# Tuning a minibinder against a chagasin domain protein

Target, proteinase inhibitor I42 chagasin domain-containing protein: MDGERAVDLAAISTEFVKVTVVAKAGGQQVQLAIPPQFAFLLTDTSPVEDDWLVGEWLAPHGRILIGPNGGVTTLEAGEYRLWIKFLGGSETPVYRTGTITVY

Starting minibinder, 68 residues: QPPRGDYYALALLLQRDGEPPDEPQIVRFVFRDKNGRVRTYDRTVPADVTEEELVALMDRLGEEFAAQ

Backbone model:
């Protein structure tokens, strides 16, 4: 396998998915104030503007609540590539973090 | 010449929030300097790895990245 992290979620659950993020610049950890964004894609294409969903920081984690009854969004069953985007000073890093299988 | 610490480093560990993982996990560390140079390190860590341990590993990898 490609070594990419895989996580399973039941489609009827409402739970946080989280990504550990520690950003350093100038030898110091950078405080990340602007909320991170997440994209869940069924294909290997890169996210476009409308794909991004706003999550939250709970340092050192960016996280997003997914599922029915209060989630930021609800995902049907499928295999999703999870992307994270955040403002890291003057740059906006975008990374694919892993795969989420919703069942 | 760019300053020594002029880079972003990330530990990317995708998890469910809730019960801790019960098997070793792969953490991806990404280092990016201000000139756009990128280096990725994948490391296997114990299921019970702490955030402090991840930061310590990132600092060690940062020394390797800086030496490139």

The site centred on a target strand running from Glu15 to Ala25, with which the binder's first strand paired through backbone hydrogen bonds. Binder Leu10, Leu12 and Leu14 rested on a largely nonpolar surface that included target Val7, Ala23, Leu82 and Tyr95, while target Glu15, Lys18, Lys24 and Glu91 supplied salt bridges. All structures and binding outcomes here came from prediction rather than measurement.

## Round 1

Carrying Tyr7→Glu, Leu14→Phe and Asp17→Ser, the binder formed a predicted interaction that roughly matched that of the starting design. Binder Phe14 kept leucine's nonpolar partners and added target Val17, while Ser17 held its backbone bond to target Phe16 but lost the salt bridges to Lys18 and Arg63. Binder position 7 remained peripheral. Gains and losses may have cancelled, and the starting design was retained.

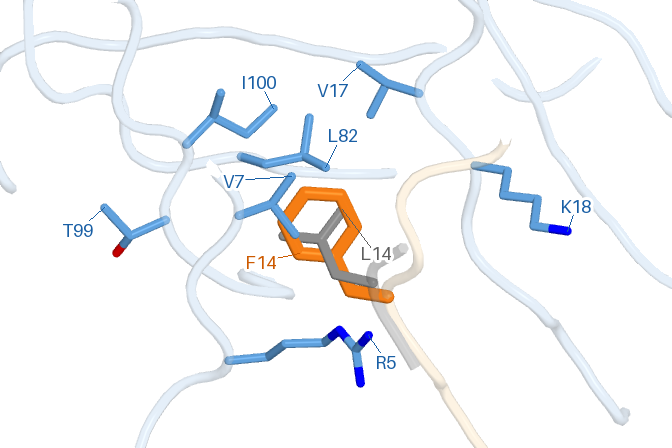
Leu14→Phe, with the old side chain gray, the new one orange, and target residues including Val7, Val17 and Leu82 blue. The close-ups each come from a single predicted structure, whose polar contacts are dashed; the discussion ignores those that don't recur across predictions.

## Round 2

With Tyr8→Gly, Leu13→Met and Gln15→Arg, the modelled complex appeared less stable than the starting one. The original residues had made backbone bonds to target Lys24, Thr20 and Lys18, respectively, and the variant had no reliable placement. Flexible glycine may have loosened the pairing strand, although its effect was not isolated.

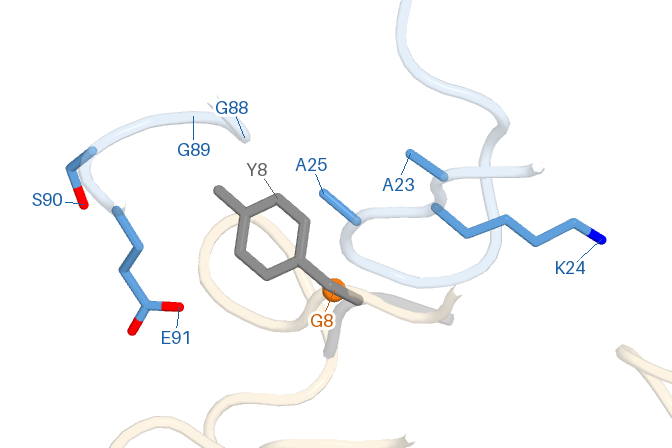
Tyr8→Gly beside target Lys24, Gly88 and Glu91.

## Round 3

When Gly5→Ser, Tyr8→Leu and Gly18→Asn were introduced, predicted binding improved. Binder Asn18 packed against and hydrogen-bonded to target Glu15, where glycine had made no lasting contact. Binder positions 5 and 8 gave up their backbone bonds to target Gly26 and Lys24, but Ala11 gained one to target Val22, and Leu12 settled against target Val21 and Thr97.

Better seating of the strand's middle and far end plausibly outweighed the losses. All three replacements were carried forward as the best design so far.

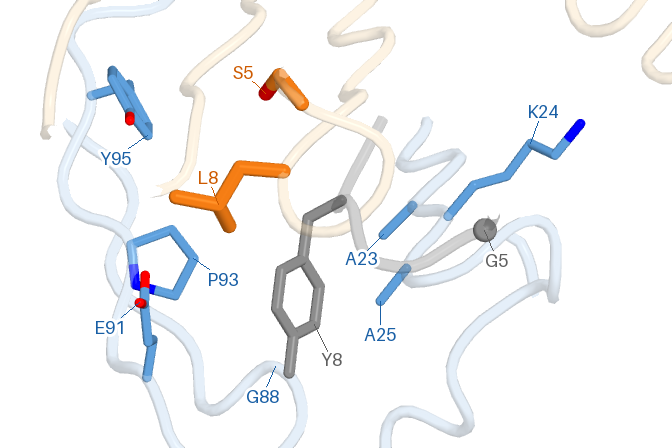
Tyr8→Leu and Gly5→Ser near target Lys24, Glu91 and Pro93.

## Round 4

The predicted grip of the Tyr7→Arg variant tightened. Tyrosine had only brushed the target, whereas Arg7 made a backbone hydrogen bond with target Gly26. Binder Leu8 also came to rest on target Ala25, and binder Asp42 on target Gly3. Since no salt bridge appeared, the benefit probably lay in backbone positioning more than in charge pairing. This became the best design so far.

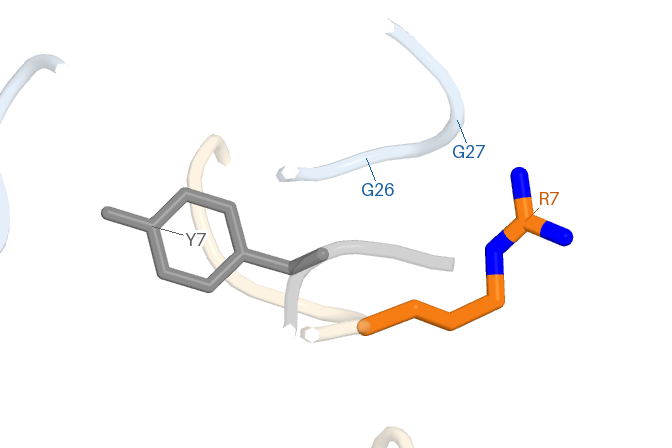
Tyr7→Arg near target Gly26 and Gly27, with the old binder laid onto the new pose.

## Round 5

Together, Arg7→Ser, Leu14→His and Gln15→Tyr appeared highly detrimental to predicted binding. No dependable pose emerged, so only the old contacts offered clues. Binder Leu14 had nestled against target Leu82 and Ile100, a setting likely to suit polar histidine poorly, and Arg7 had tied the preceding loop to target Gly26.

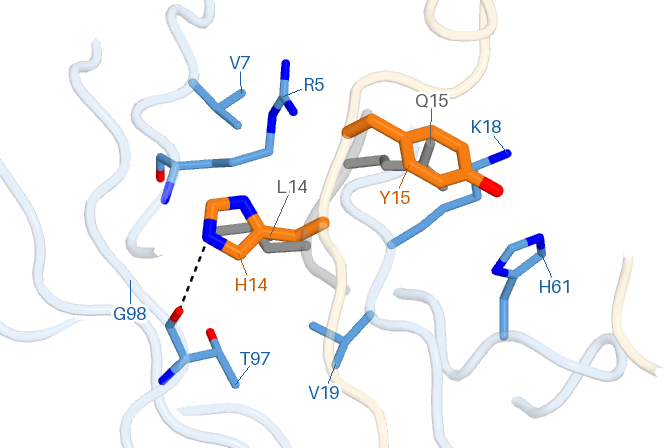
Leu14→His and Gln15→Tyr among target Arg5, Val7, Lys18 and Thr97.

## Round 6

Carrying Leu8→Val, Gln15→Met and Arg43→Met, the binder was predicted to interact far more weakly than the best design so far. Binder Leu8 had lain on target Ala25 and Gln15 on target Lys18, while Arg43 had grazed the target's amino terminus. Shorter valine might not reach as leucine did, but without a trustworthy pose the cause stayed open.

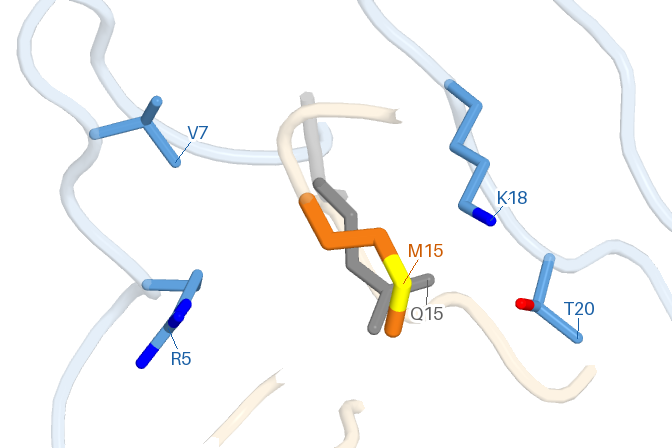
Gln15→Met beside target Lys18 and Thr20.

## Round 7

With Leu8→Phe, Gln15→Glu and Arg43→Lys, the modelled complex appeared far less stable. Binder Phe8 lay against target Ala23, Glu91 and Pro93 instead of Ala25. Binder Glu15 added a hydrogen bond to target Thr20, and Lys43 made no lasting contact.

Along the strand, binder Leu12 traded target Val21 and Thr97 for Tyr95, and Leu14 lost target Ile100. The bulky ring may have disturbed packing well beyond its own position.

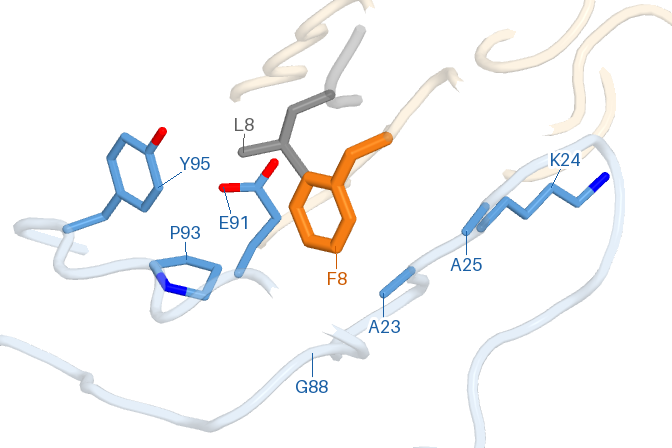
Leu8→Phe among target Ala23, Ala25, Glu91 and Pro93.

## Round 8

When Leu8→Val, Asn18→Ser and Arg28→His were introduced, predicted binding weakened sharply, and the binder could not be placed reliably. Its Arg28 had formed a salt bridge with target Glu4 and bonded to the backbone of target Arg96, a span that shorter, mostly neutral histidine would struggle to cover. The other replacements put contacts with target Ala25 and Glu15 at risk too.

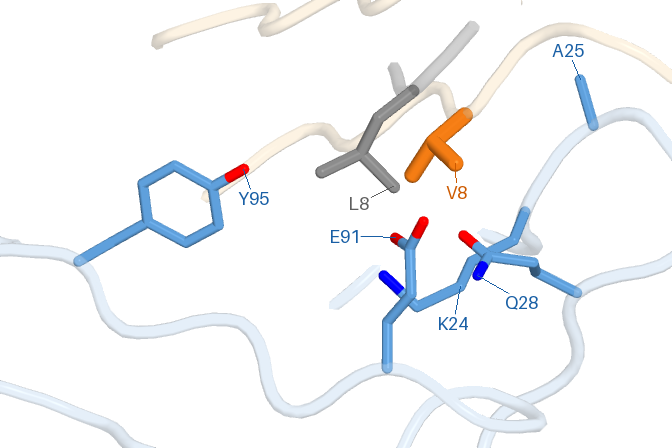
Leu8→Val near target Lys24, Ala25 and Glu91.

## Round 9

The modelled grip of the variant with Ser5→Pro, Leu13→Ala and Leu14→Tyr loosened greatly. The binder shifted, bringing Pro5 onto target Ala23 and Gly88 and losing backbone bonds to target Thr20 and Gly26. Binder Tyr14 left leucine's pocket and merely skimmed target Lys18. Phenylalanine had fitted there in round 1, so the hydroxyl or the accompanying replacements seemed likelier causes than the ring itself.

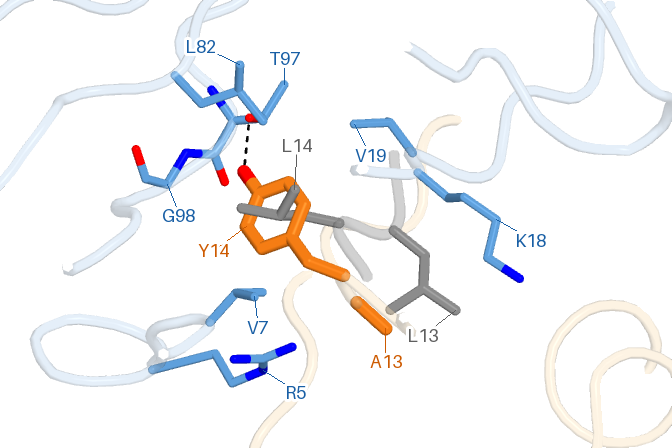
Leu14→Tyr and Leu13→Ala with target Arg5, Lys18, Val19 and Leu82.

## Round 10

The combination of Leu10→Met, Leu14→Pro and Asp42→Arg appeared severely detrimental to computed binding and gave no credible pose. Proline lacks the amide hydrogen used in strand pairing, so it may have distorted the binder where Leu14 had bonded to target Arg5. Binder Leu10 had packed against target Ala23 and Tyr95, and Asp42 had paired with target Asp2, so those replacements could also have contributed.

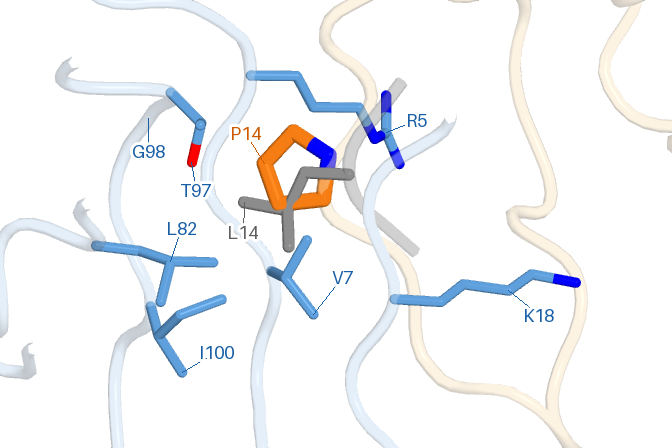
Leu14→Pro among target Arg5, Leu82 and Ile100.

## Round 11

Carrying Asp6→Ala alone, the binder formed a far weaker predicted interaction. Neither residue held a steady contact with the target, so direct contacts did not explain the result. Binder Arg7 gained a salt bridge to target Glu91, but Leu8, Leu12 and Leu14 lost target Ala25, Thr97 and Ile100, respectively. Aspartate may have helped shape the loop leading into the strand.

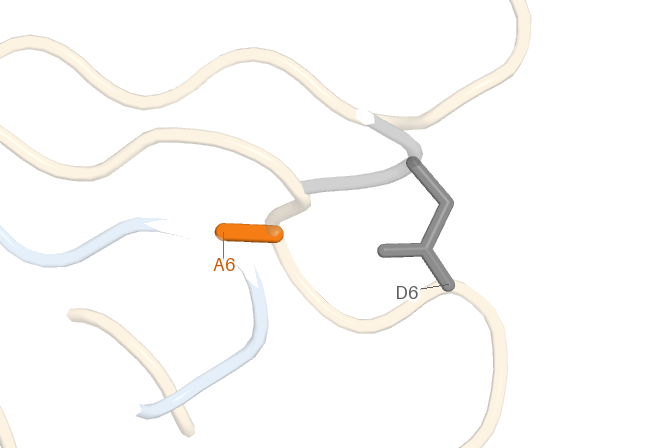
Asp6→Ala, with the old binder laid onto the new pose and no target residue near enough to draw.

## Round 12

With Ala9→Gln, Arg43→Val and Met58→Asn, the computed complex appeared far less stable. Binder Gln9 kept the backbone bond to target Lys24, and Val43 had no steady partner. Binder Asn58 still met target Val22 but no longer Lys24, consistent with a shorter, polar side chain covering less surface. Contacts with target Ala25, Gly26 and Thr97 also disappeared.

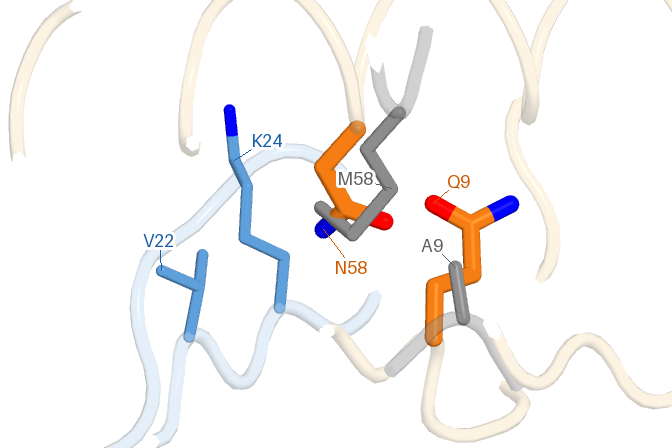
Ala9→Gln and Met58→Asn beside target Val22 and Lys24.

## Round 13

When Leu14→Gln was introduced, predicted binding fell steeply. Glutamine added hydrogen bonds to target Thr97 and the backbones of Arg5, Gly98 and Thr99, yet no longer packed on Ile100. The salt bridge from binder Arg32 to target Glu91 also broke. Burying an amide means stripping away its water, and the new bonds probably failed to repay that cost.

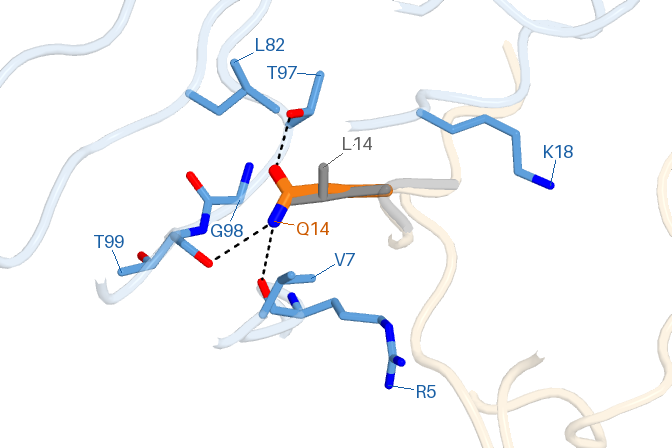
Leu14→Gln among target Arg5, Leu82, Thr97, Gly98 and Thr99.

## Round 14

The predicted grip of the Thr44→Tyr variant loosened. Threonine had hydrogen-bonded to target Asp2 through both backbone and side chain, whereas tyrosine leaned on target Met1. Binder Leu8 also slipped off target Ala25. New packing elsewhere, on target Glu4 and Tyr95, apparently did not compensate.

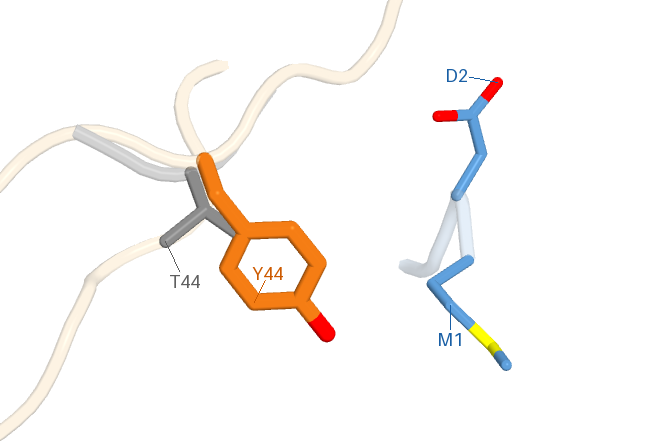
Thr44→Tyr beside target Met1 and Asp2.

## Round 15

Asp17→Tyr appeared strongly detrimental to modelled binding. Tyrosine kept the backbone bond to target Phe16, spread over Lys18, Leu58 and Arg63, and hydrogen-bonded to Arg63, but both of aspartate's salt bridges vanished. At the strand's other end, binder Arg7 and Leu8 left target Gly26 and Ala25 for Glu91. Since serine had shed the same bridges in round 1 without a net penalty, bulk and rearrangement may have mattered alongside charge.

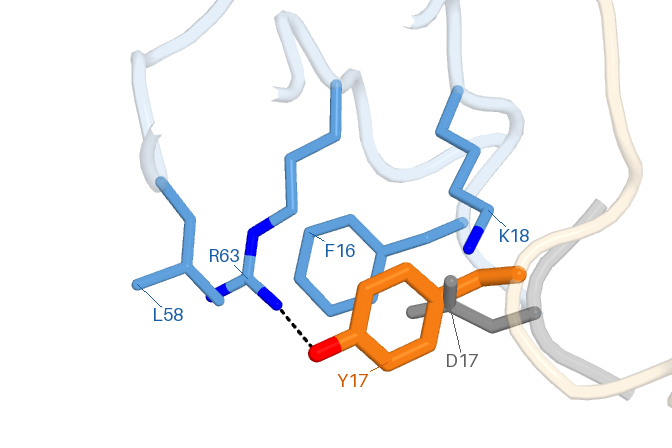
Asp17→Tyr among target Phe16, Lys18, Leu58 and Arg63.

## Round 16

Carrying Arg43→Leu, the binder formed a weaker predicted interaction than the best design so far. Arginine had only grazed target Met1 and Asp2, and leucine found no steady partner. The cost was probably indirect, as binder Gln25 lost its hydrogen bond to target Arg5 and binder Leu8 left target Ala25.

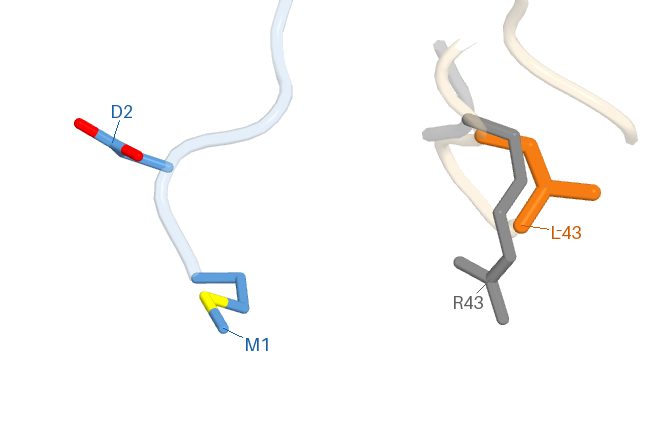
Arg43→Leu near target Met1 and Asp2.

## Round 17

With Val55→Ile, the modelled complex appeared about as stable as the best design so far. The extra carbon turned a glancing contact between the binder's helix and target Val22 into proper packing. That small addition seemingly made little difference, and it was not carried forward.

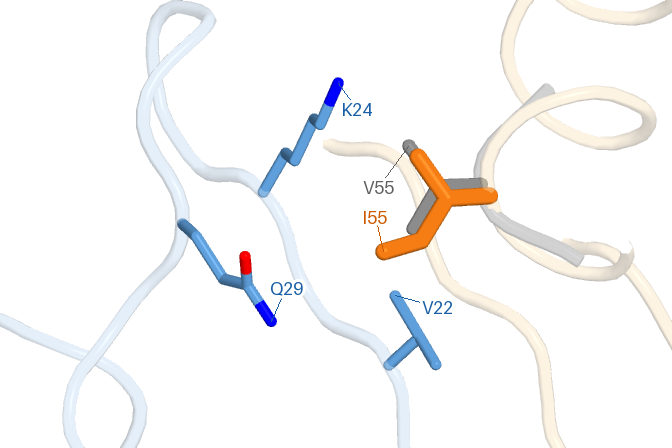
Val55→Ile beside target Val22, Lys24 and Gln29.

## Round 18

When Gln15→Arg, Ile26→Pro and Lys34→Ala were introduced, predicted binding weakened greatly. Binder Arg15 kept its backbone bond to target Lys18 but brought two positive charges together. Binder Pro26 retained target Arg5 and lost Gly3, while neighbouring Gln25 lost its hydrogen bond to that arginine. Binder position 34 had no steady contact either way. Charge repulsion and a proline in the second strand were both plausible causes.

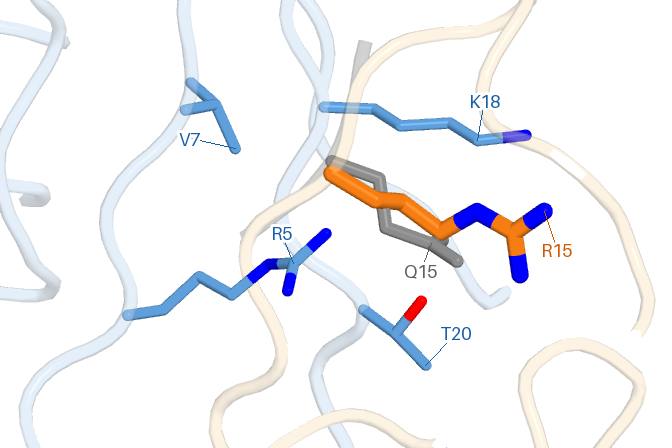
Gln15→Arg beside target Lys18 and Thr20.

## Round 19

The predicted grip of the variant with Glu19→Asp, Thr44→Glu and Glu51→Leu tightened. Binder Leu51 packed on target Pro60, a nonpolar ring that glutamate had scarcely reached. Binder Asp19 preserved the salt bridge to target Arg5, while Glu44 gave up the bonds to target Asp2. Binder Ala11 and Leu12 gained packing on target Val22 and Tyr95, respectively. Added nonpolar contact may explain the gain, though no replacement was tested alone. All three were kept.

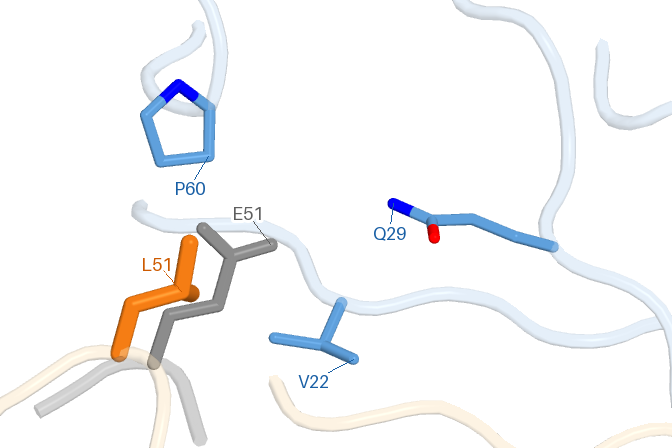
Glu51→Leu near target Val22, Gln29 and Pro60.

## The resulting design

Round 19 gave the best design overall, with a confidently modelled interface and far better predicted binding than the start. It combined Gly5→Ser, Tyr7→Arg, Tyr8→Leu, Gly18→Asn, Glu19→Asp, Thr44→Glu and Glu51→Leu.

Final sequence: QPPRSDRLALALLLQRDNDPPDEPQIVRFVFRDKNGRVRTYDREVPADVTLEELVALMDRLGEEFAAQ

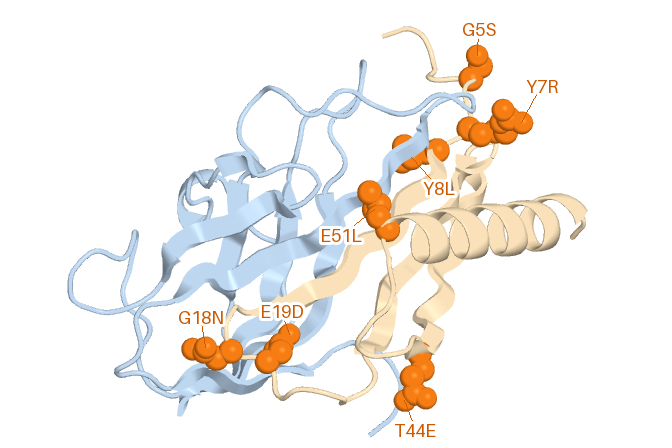
The whole final complex, with the target pale blue, the binder pale orange and side chains that differ from the start as orange spheres.

## What this target wants from a binder

The predictions favored backbone pairing from binder Arg7 to Asp17, running along the target from Gly26 to Phe16. Leucines at binder positions 8, 10, 12 and 14 supplied the nonpolar core. Leu8 on target Ala25 was a useful sign of good seating: after round 4, every weaker variant with an interpretable pose had lost that contact.

Around this core, the favored binder offered complementary polar groups: Asp17 to target Lys18, Arg16 and Asn18 to target Glu15, an acid at position 19 to target Arg5, and Arg28 and Arg32 to target Glu4 and Glu91. On its helix, nonpolar side chains at positions 51, 55 and 58 covered target Pro60 and Val22.

Single replacements argued against glutamine at binder position 14, tyrosine at 17 or 44, and assuming that Asp6 or Arg43 was expendable because it made little contact. Combined replacements cautioned, less firmly, against glycine or proline in the strands and a positive charge beside target Lys18. Extra contacts did not improve predicted binding when the main strand lost its seating.